Target, a phosphohistidine phosphatase from Nocardiopsaceae: MTKRLIVLRHAQAEPLTDGSDHERSLTPEGRDQARAAGAALASDGVVPDHVACSTALRARQTFELVAQALPHSPSADYERDLYGADVSTALELITRTDPEVETLLVVGHNPTMAQLVAAFMPDEPLDSFPTAGLAVIDLEVEWLYAAPGTGAVRLLT

Starting nanobody: QVQLVESGGGVVQPGRSLRLSCAASGSIDILLFMGWYRQAPGKQRELVASILSSRTGANYADSVKGRFTISRDNSKNTMYLQMNSLKPEDTAVYYCYAQVLYTLAPNTYRLTQYWGQGTQVTVSS

Predicted structure:
């Protein structure tokens, strides 16, 4: 069975005001986006068995709403490093995934999520990866060897 | 455009060492992936070793594991392959390979692949 990487950008969040960026929550529209992303994932029949989710509230809320569409809750790690990761750091985190994980969901932020998806699309540019953007990457290799060009991308939203 | 320039190839006796370098220059945004491929006469091109921009570890073909070490200097966009305990079977043209991730516009990204011209490594008594 092919290893699968699911890349999810958090859904639309409230603008930063005087509070902390890390604690910005989803808008009502963002919650609708997250539910739609969950439905798309369920319709595609891909179920994560592990999640690496940014600690940011908007990422956690997005994951929680997506998870409501899943047949069961995957195990999840909340990764502070995903809050500020560049694309190279995100790839390194993926390569360290437990070999027993078959399907990993990563929930994070742009530009990093978009760049991560684009790294697996050598034949064409990625023109958009919107809030609650969702991609499935079918890897041809074990997690340790995940790298640009080692998988094929399907955009779900 | 990106140019990849290999250097360090040559003729050596079995058991000796060589160090290959590949310098990337040109329009470089994020140099995300670099690697060495090789092609011996009459054989298909094969991956030898590869390395990500932030990764301290590397991937190696089984035939070179334990003998070859890949590394990169991101400040110089340069990759190295230290080849120890060379064998006649390591004789090949070695090609540098790189993937650069570009931001073409806000929220628009492209991964582009580049190849070097190759450098000959010959291991013979």
């Amino acid at each position: 069975m092919t290893k699968r990487l699911i890349v999810l950008r958090h859904a639309q969040a409230e603008p930063l005001t005087d509070g902390s960026d890390h604690e910005r929550s989803l808008t009502p529209e963002g919650r609708d986006q997250a539910r739609a992303a969950g439905a798309a994932l369920a319709s595609d029949g891909v179920v994560p068995d592990h999640v690496a989710c940014s600690t940011a509230l908007r990422a956690r809320q997005t994951f929680e709403l997506v998870a409501q569409a899943l047949p069961h809750s995957p195990s999840a790690d909340y990764e502070r490093d995903l809050y500020g990761a560049d694309v190279s750091t995100a790839l390194e985190l993926i390569t360290r995934t437990d070999p027993e994980v078959e399907t990993l969901l990563v929930v994070g932020h742009n530009p990093t999520m978009a760049q991560l998806v684009a790294a697996f699309m050598p034949d064409e540019p990625l023109d958009s990866f919107p809030t609650a953007g969702l991609a499935v990457i079918d890897l041809e290799v074990e997690w340790l060897y995940a790298a640009p060009g080692t998988g094929a991308v399907r955009l779900l939203t | 455009q990106v140019q990849l320039v290999e250097s360090g190839g040559g003729v050596v006796q079995p058991g000796r060492s060589l160090r290959l370098s590949c310098a990337a220059s040109g329009s470089i945004d994020i140099l995300l992936f670099m690697g060495w491929y090789r092609q011996a006469p009459g054989k298909q091109r094969e991956l030898v070793a590869s390395i990500l921009s932030s990764r301290t570890g590397a991937n190696y073909a089984d035939s070179v594991k334990g003998r070859f070490t890949i590394s990169r200097d991101n400040s110089k966009n340069t990759m190295y392959l230290q080849m120890n305990s060379l064998k006649p079977e390591d004789t090949a043209v070695y090609y540098c390979y790189a993937q650069v991730l570009y931001t073409l516009a806000p929220n628009t990204y492209r991964l582009t692949q580049y190849w070097g011209q190759g450098t000959q490594v010959t291991v013979s008594s």

The site combines helical surface, including the target's V87, S88, L91 and A114 to A119, with loops around P122 to D127 and Y145 to P148. The nanobody's CDR1 lies between V87 and P148, CDR2 meets S88, L91 and Y145, and CDR3 runs across Q115 and A118 to the loop carrying L126. Numbering is sequential along each chain and follows no antibody scheme. Every structure and outcome here comes from computational prediction of the interface, and none is measured.

## Trial 1: N107G

With N107G in CDR3, the nanobody outperforms the starting design in silico. The asparagine only grazes the target's N110, L126, D127 and S128, and glycine keeps a light touch on all but N110. Over in CDR2, the binder's S54 comes to rest against the target's E92. Glycine may let the loop turn more easily while giving up a side chain that does little. This design becomes the current lead.

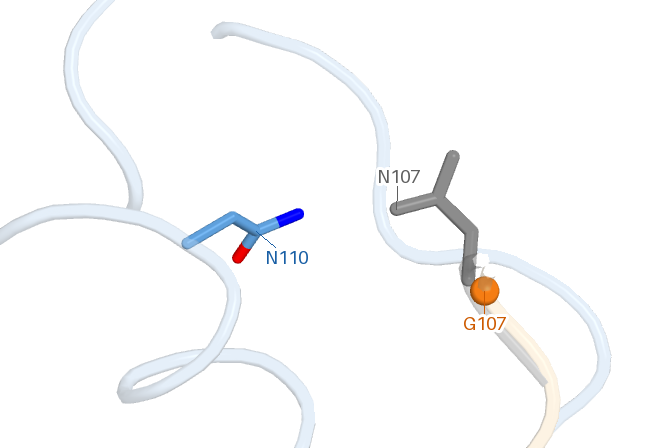
N107G near the target's N110, with the old side chain in gray, the new residue in orange and the target's residues in blue. The close-ups each come from a single predicted structure, whose polar contacts are dashed; the text follows the consensus of the predictions, so the two can differ.

## Trial 2: L101F

L101F makes a far poorer predicted binder than the current lead. In CDR3, leucine lies against the target's helical Q115 and A118, whereas the phenylalanine variant cannot be placed reliably on the target. A rigid ring may be too bulky for a spot so close to the helix. Leucine stays.

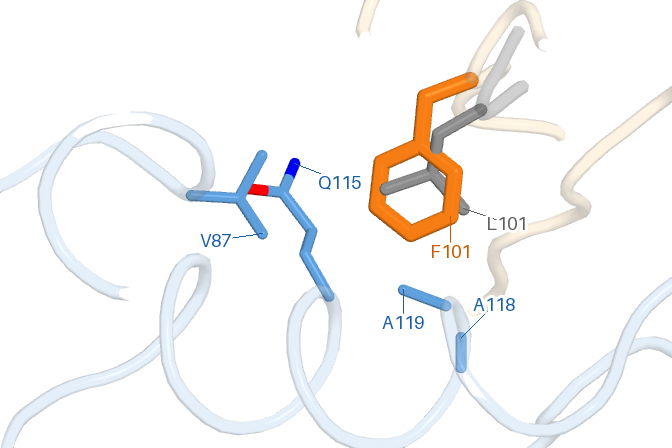
L101F with the target's V87, Q115, A118 and A119.

## Trial 3: Y109W

The CDR3 change Y109W underperforms by a wide margin in silico. Tyrosine rests on the target's A114 and Q115 and reaches A118, while its backbone hydrogen-bonds to the backbone of L126. With tryptophan, the binding mode becomes uncertain. The larger indole plausibly cannot fit beside the helix while keeping that backbone pairing, and the change is dropped.

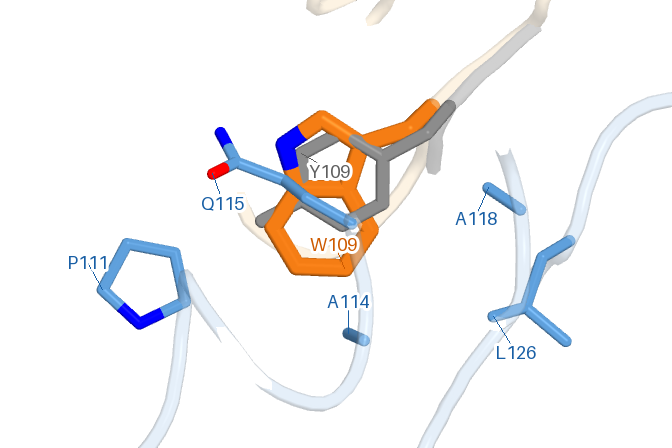
Y109W with the target's P111, A114, Q115, A118 and L126.

## Trial 4: L32F

L32F, in CDR1, gives a much poorer predicted binder. Leucine spans the target's L91 and P148, a nonpolar bridge between helix and loop. Phenylalanine leaves no dependable model of the complex, which suggests that shape matters here as well as hydrophobicity. The current lead stands.

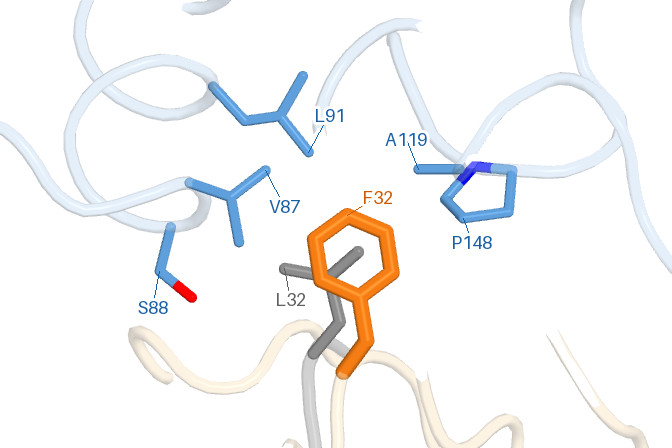
L32F with the target's V87, S88, L91, A119 and P148.

## Trial 5: L32F/S53K/Y109L

Together, L32F/S53K/Y109L greatly underperform the current lead in silico. They replace the leucine against the target's L91 and P148, the CDR2 serine that hydrogen-bonds to S88, and the tyrosine on the A114 helix. No clear docking emerges. Since L32F does as much on its own, we learn little about the lysine or the new leucine, and none of the changes is kept.

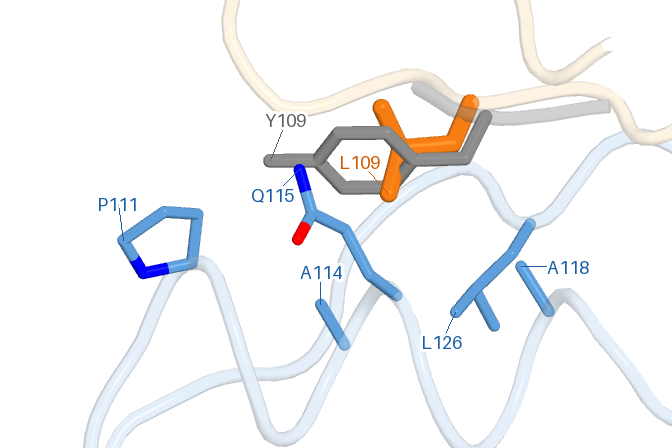
The Y109L change with the target's P111, A114, Q115, A118 and L126.

## Trial 6: S54N/L101I/L111E

The S54N/L101I/L111E variant is a far poorer predicted binder. In the current lead, S54 hydrogen-bonds to the target's E92, L101 meets Q115 and A118, and L111 in CDR3 covers A119 and P148. The variant's position on the target is unresolved. Putting a carboxylate against alanine and proline could be costly, but so could branching at 101 or lengthening 54, and the trial cannot separate them. The set is discarded.

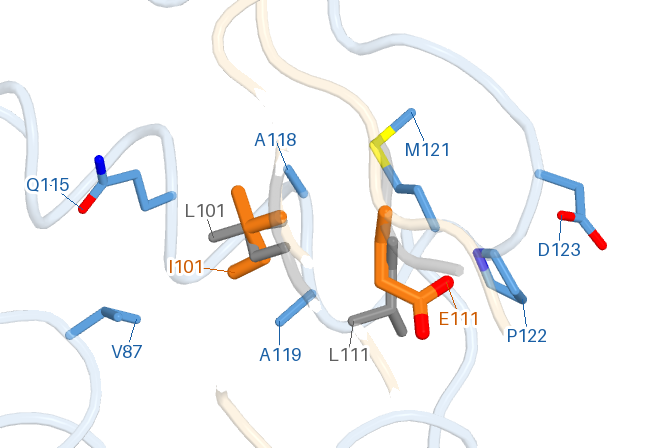
L111E and L101I with the target's V87, Q115, A118, A119, M121, P122 and D123.

## Trial 7: Q99Y

Q99Y outperforms the current lead in silico. Both glutamine and tyrosine at this CDR3 position contact the target's P148, but an aromatic face is a natural partner for a proline ring and probably makes better use of it. The gain comes even though the binder's L32 loses P148 and S54 loses its close fit against E92. The current lead now carries N107G/Q99Y.

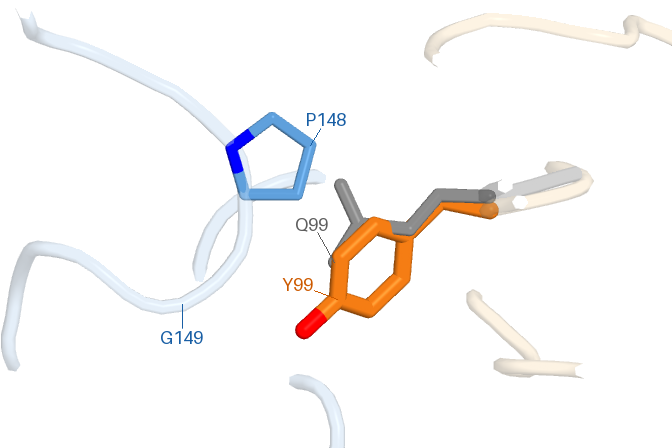
Q99Y beside the target's P148 and G149.

## Trial 8: Y109F

Y109F leaves predicted binding about where it was. Phenylalanine reproduces tyrosine's contacts with the target's A114 and Q115 and the backbone bond to L126, although the binder's L101 slips off A118. The hydroxyl appears to contribute little. With nothing gained, tyrosine remains.

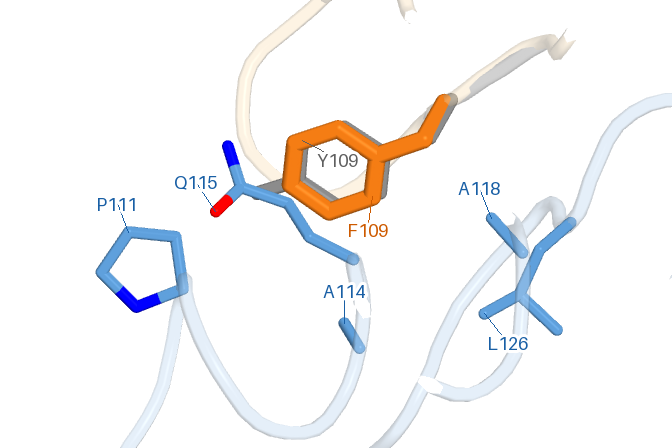
Y109F with the target's P111, A114, Q115, A118 and L126.

## Trial 9: Y109I

With Y109I, the design is a poorer predicted binder. Isoleucine keeps the target's A114 and Q115 and the L126 backbone bond, and even adds A118, while the binder's L101 picks up V87. The contacts therefore do not explain the drop. Given the phenylalanine and tryptophan results, a single flat ring may simply fit this surface best. The change is not kept.

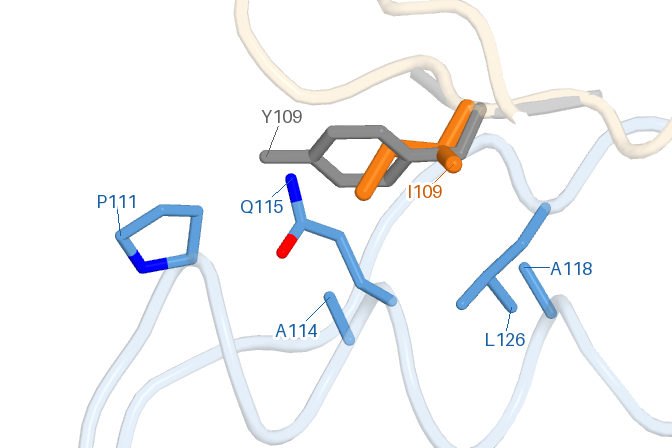
Y109I with the target's P111, A114, Q115, A118 and L126.

## Trial 10: G57T

In silico, G57T performs about as well as the current lead. This CDR2 glycine has no persistent partner on the target, and threonine only brushes E92 and T95. There seems to be room for the side chain, but it engages too lightly to matter here. The current lead keeps glycine.

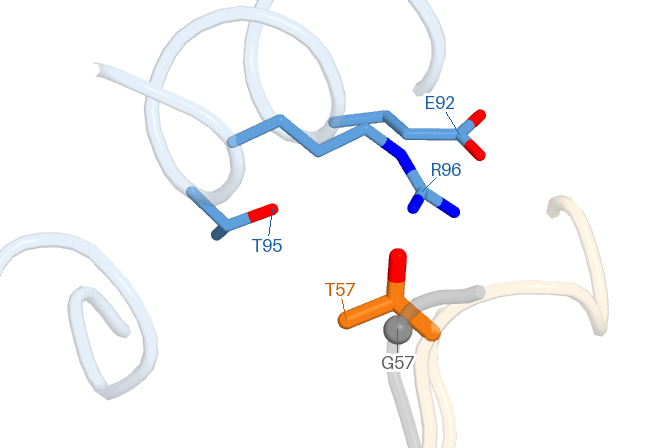
G57T near the target's E92, T95 and R96.

## Trial 11: F33Y/Y99I/Y109W

F33Y/Y99I/Y109W underperforms heavily in silico. Before the changes, F33 in CDR1 lies on the target's A147 and P148, Y99 also meets P148, and Y109 holds the A114 helix and L126. Afterwards, the prediction settles on no trustworthy arrangement. Y109W alone had this effect in trial 3 and may account for it again, so the other changes cannot be judged. All are dropped.

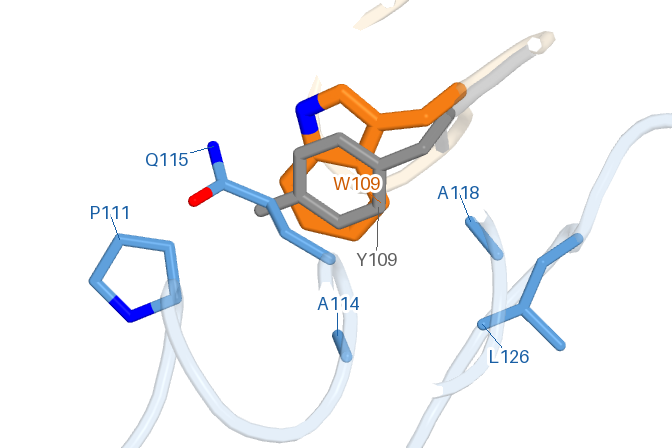
The Y109W change with the target's P111, A114, Q115, A118 and L126.

## Trial 12: L52F/S53Q/L104I

As a predicted binder, L52F/S53Q/L104I is on a par with the current lead. In CDR2, phenylalanine keeps leucine's contact with the target's L91 and extends to T95, while glutamine hydrogen-bonds to S88, which serine only skims in this lead. Position 104 in CDR3 stays at the fringe of P125 either way. This stretch of CDR2 seems to accept larger side chains, but the added contacts bring no net benefit, and the current lead holds.

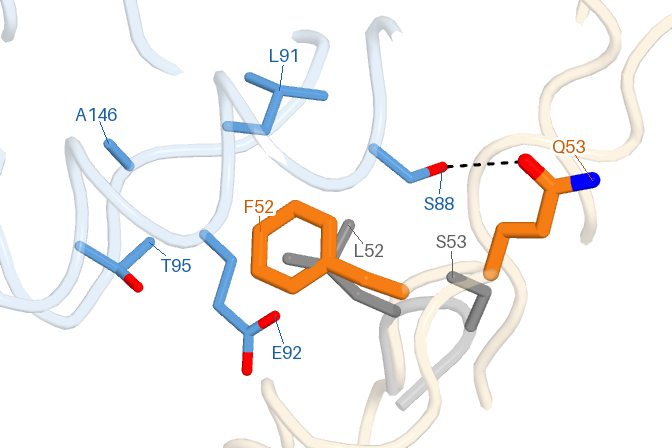
L52F and S53Q with the target's S88, L91, E92, T95 and A146.

## Trial 13: F33L/G57T/T108V

The combination F33L/G57T/T108V is a better predicted binder. Leucine at 33 retains the target's A147 and P148 with less bulk. T57 now sits against T95 and hydrogen-bonds to it, where glycine had no lasting contact. In CDR3, valine stays against D127 but gives up threonine's hydrogen bond to that residue's backbone. Meanwhile the binder's L32 trades L91 for P148, and S54 returns to E92.

G57T alone made no difference on the same lead, so its companions may let the nanobody settle closer to T95, or may help in their own right. No single change can take the credit, and all of them enter the current lead.

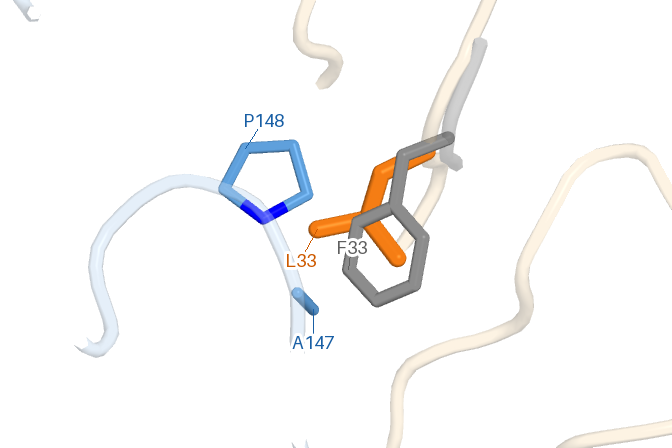
The F33L change beside the target's A147 and P148.

## Trial 14: T56L

T56L neither outperforms nor underperforms the current lead in silico. This CDR2 threonine hydrogen-bonds to the target's E92, and leucine leans on the same residue without the bond. Nonpolar contact with the glutamate may offset the loss, or the bond may be worth little. Threonine is retained.

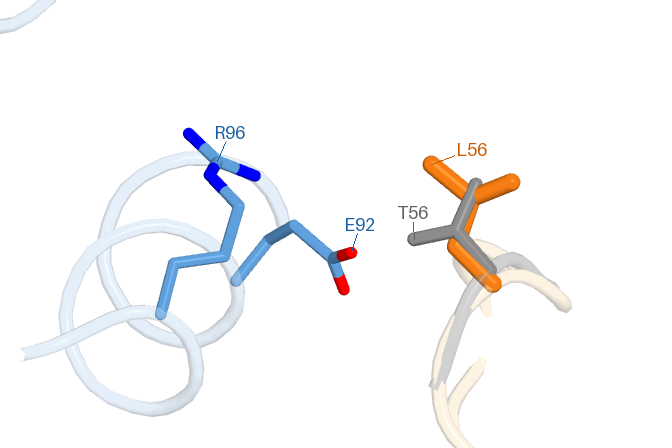
T56L with the target's E92 and R96.

## Trial 15: S53G/T56L/L111N

Predicted binding is essentially unchanged by S53G/T56L/L111N. Glycine forfeits the hydrogen bond to the target's S88, and L56 again swaps a bond to E92 for simple contact. N111 keeps leucine's partners, A119 and P122, adds a hydrogen bond to the backbone of A119, and pairs its own backbone with that of D123. Elsewhere, the binder's T57 exchanges its bond to T95 for a backbone-mediated one to E92, and Y99 reaches P122.

Gains and losses may cancel. Position 111 can evidently hold a neutral polar side chain in this setting, perhaps because the target's backbone offers it a partner. These changes are not carried forward.

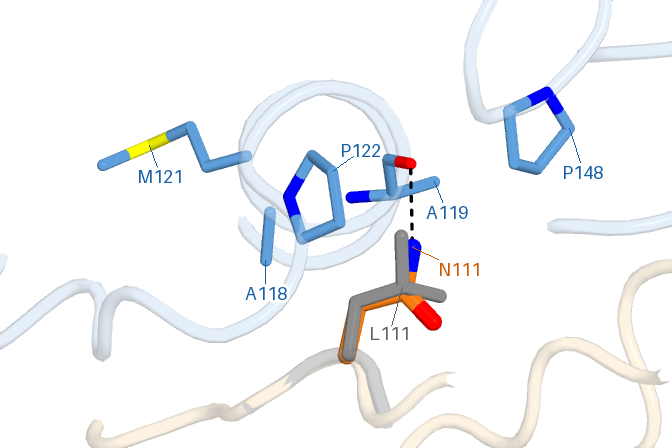
The L111N change with the target's A118, A119, M121, P122 and P148.

## Trial 16: Y109F

On the updated lead, Y109F again performs about the same in silico. Either ring sits on the target's A114 and Q115, with the backbone bond to L126 intact. This supports the view that the ring matters more than its hydroxyl. Tyrosine stays.

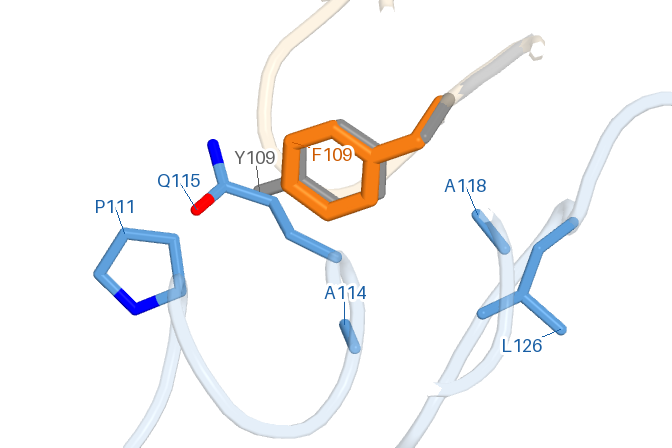
Y109F with the target's P111, A114, Q115, A118 and L126.

## What the target wants

The best design overall comes from trial 13 and carries F33L/G57T/Q99Y/N107G/T108V. It is a far better predicted binder than the starting nanobody, and its interface is modelled with confidence.

Final sequence: QVQLVESGGGVVQPGRSLRLSCAASGSIDILLLMGWYRQAPGKQRELVASILSSRTTANYADSVKGRFTISRDNSKNTMYLQMNSLKPEDTAVYYCYAYVLYTLAPGVYRLTQYWGQGTQVTVSS

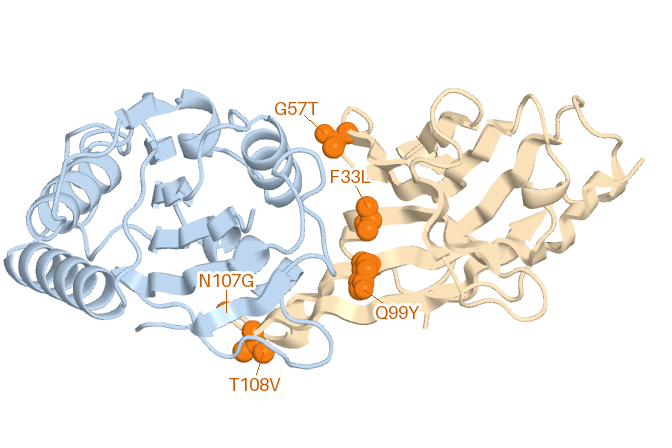
The final complex, with the target in pale blue, the binder in pale orange and the side chains that differ from the start as orange spheres.

The predictions favor a closely fitted, largely nonpolar interface, much of it carried by CDR3. They prefer tyrosine or phenylalanine at binder position 109, lying on the target's A114 and Q115 with its backbone paired to L126, and leucine at 101 against Q115 and A118. Glycine is favored over asparagine at 107. Alongside, the binder's V108 and R110 meet D127 and P125, while position 111 covers A119 and P122 with leucine or, in one combination, asparagine.

Around the target's P148, the favored arrangement is tyrosine at binder position 99, which also reaches G149, with leucines at 32 and 33, although L33 was tested only alongside other changes. The binder's I30 adds nonpolar contact with V87.

CDR2 appears more forgiving. It supplies a hydrophobic residue at 52 for the target's L91, N59 against Y145, and small polar side chains at 53, 54, 56 and 57 facing S88, E92 and T95. Adding or removing hydrogen bonds along this edge often leaves predicted binding unchanged.

Above all, the predictions argue against extra bulk where the fit looks close: phenylalanine at 32 or 101, and tryptophan at 109. Isoleucine at 109 is also disfavored despite its added contacts, and glutamate at 111 is suspect, though it was never tested alone.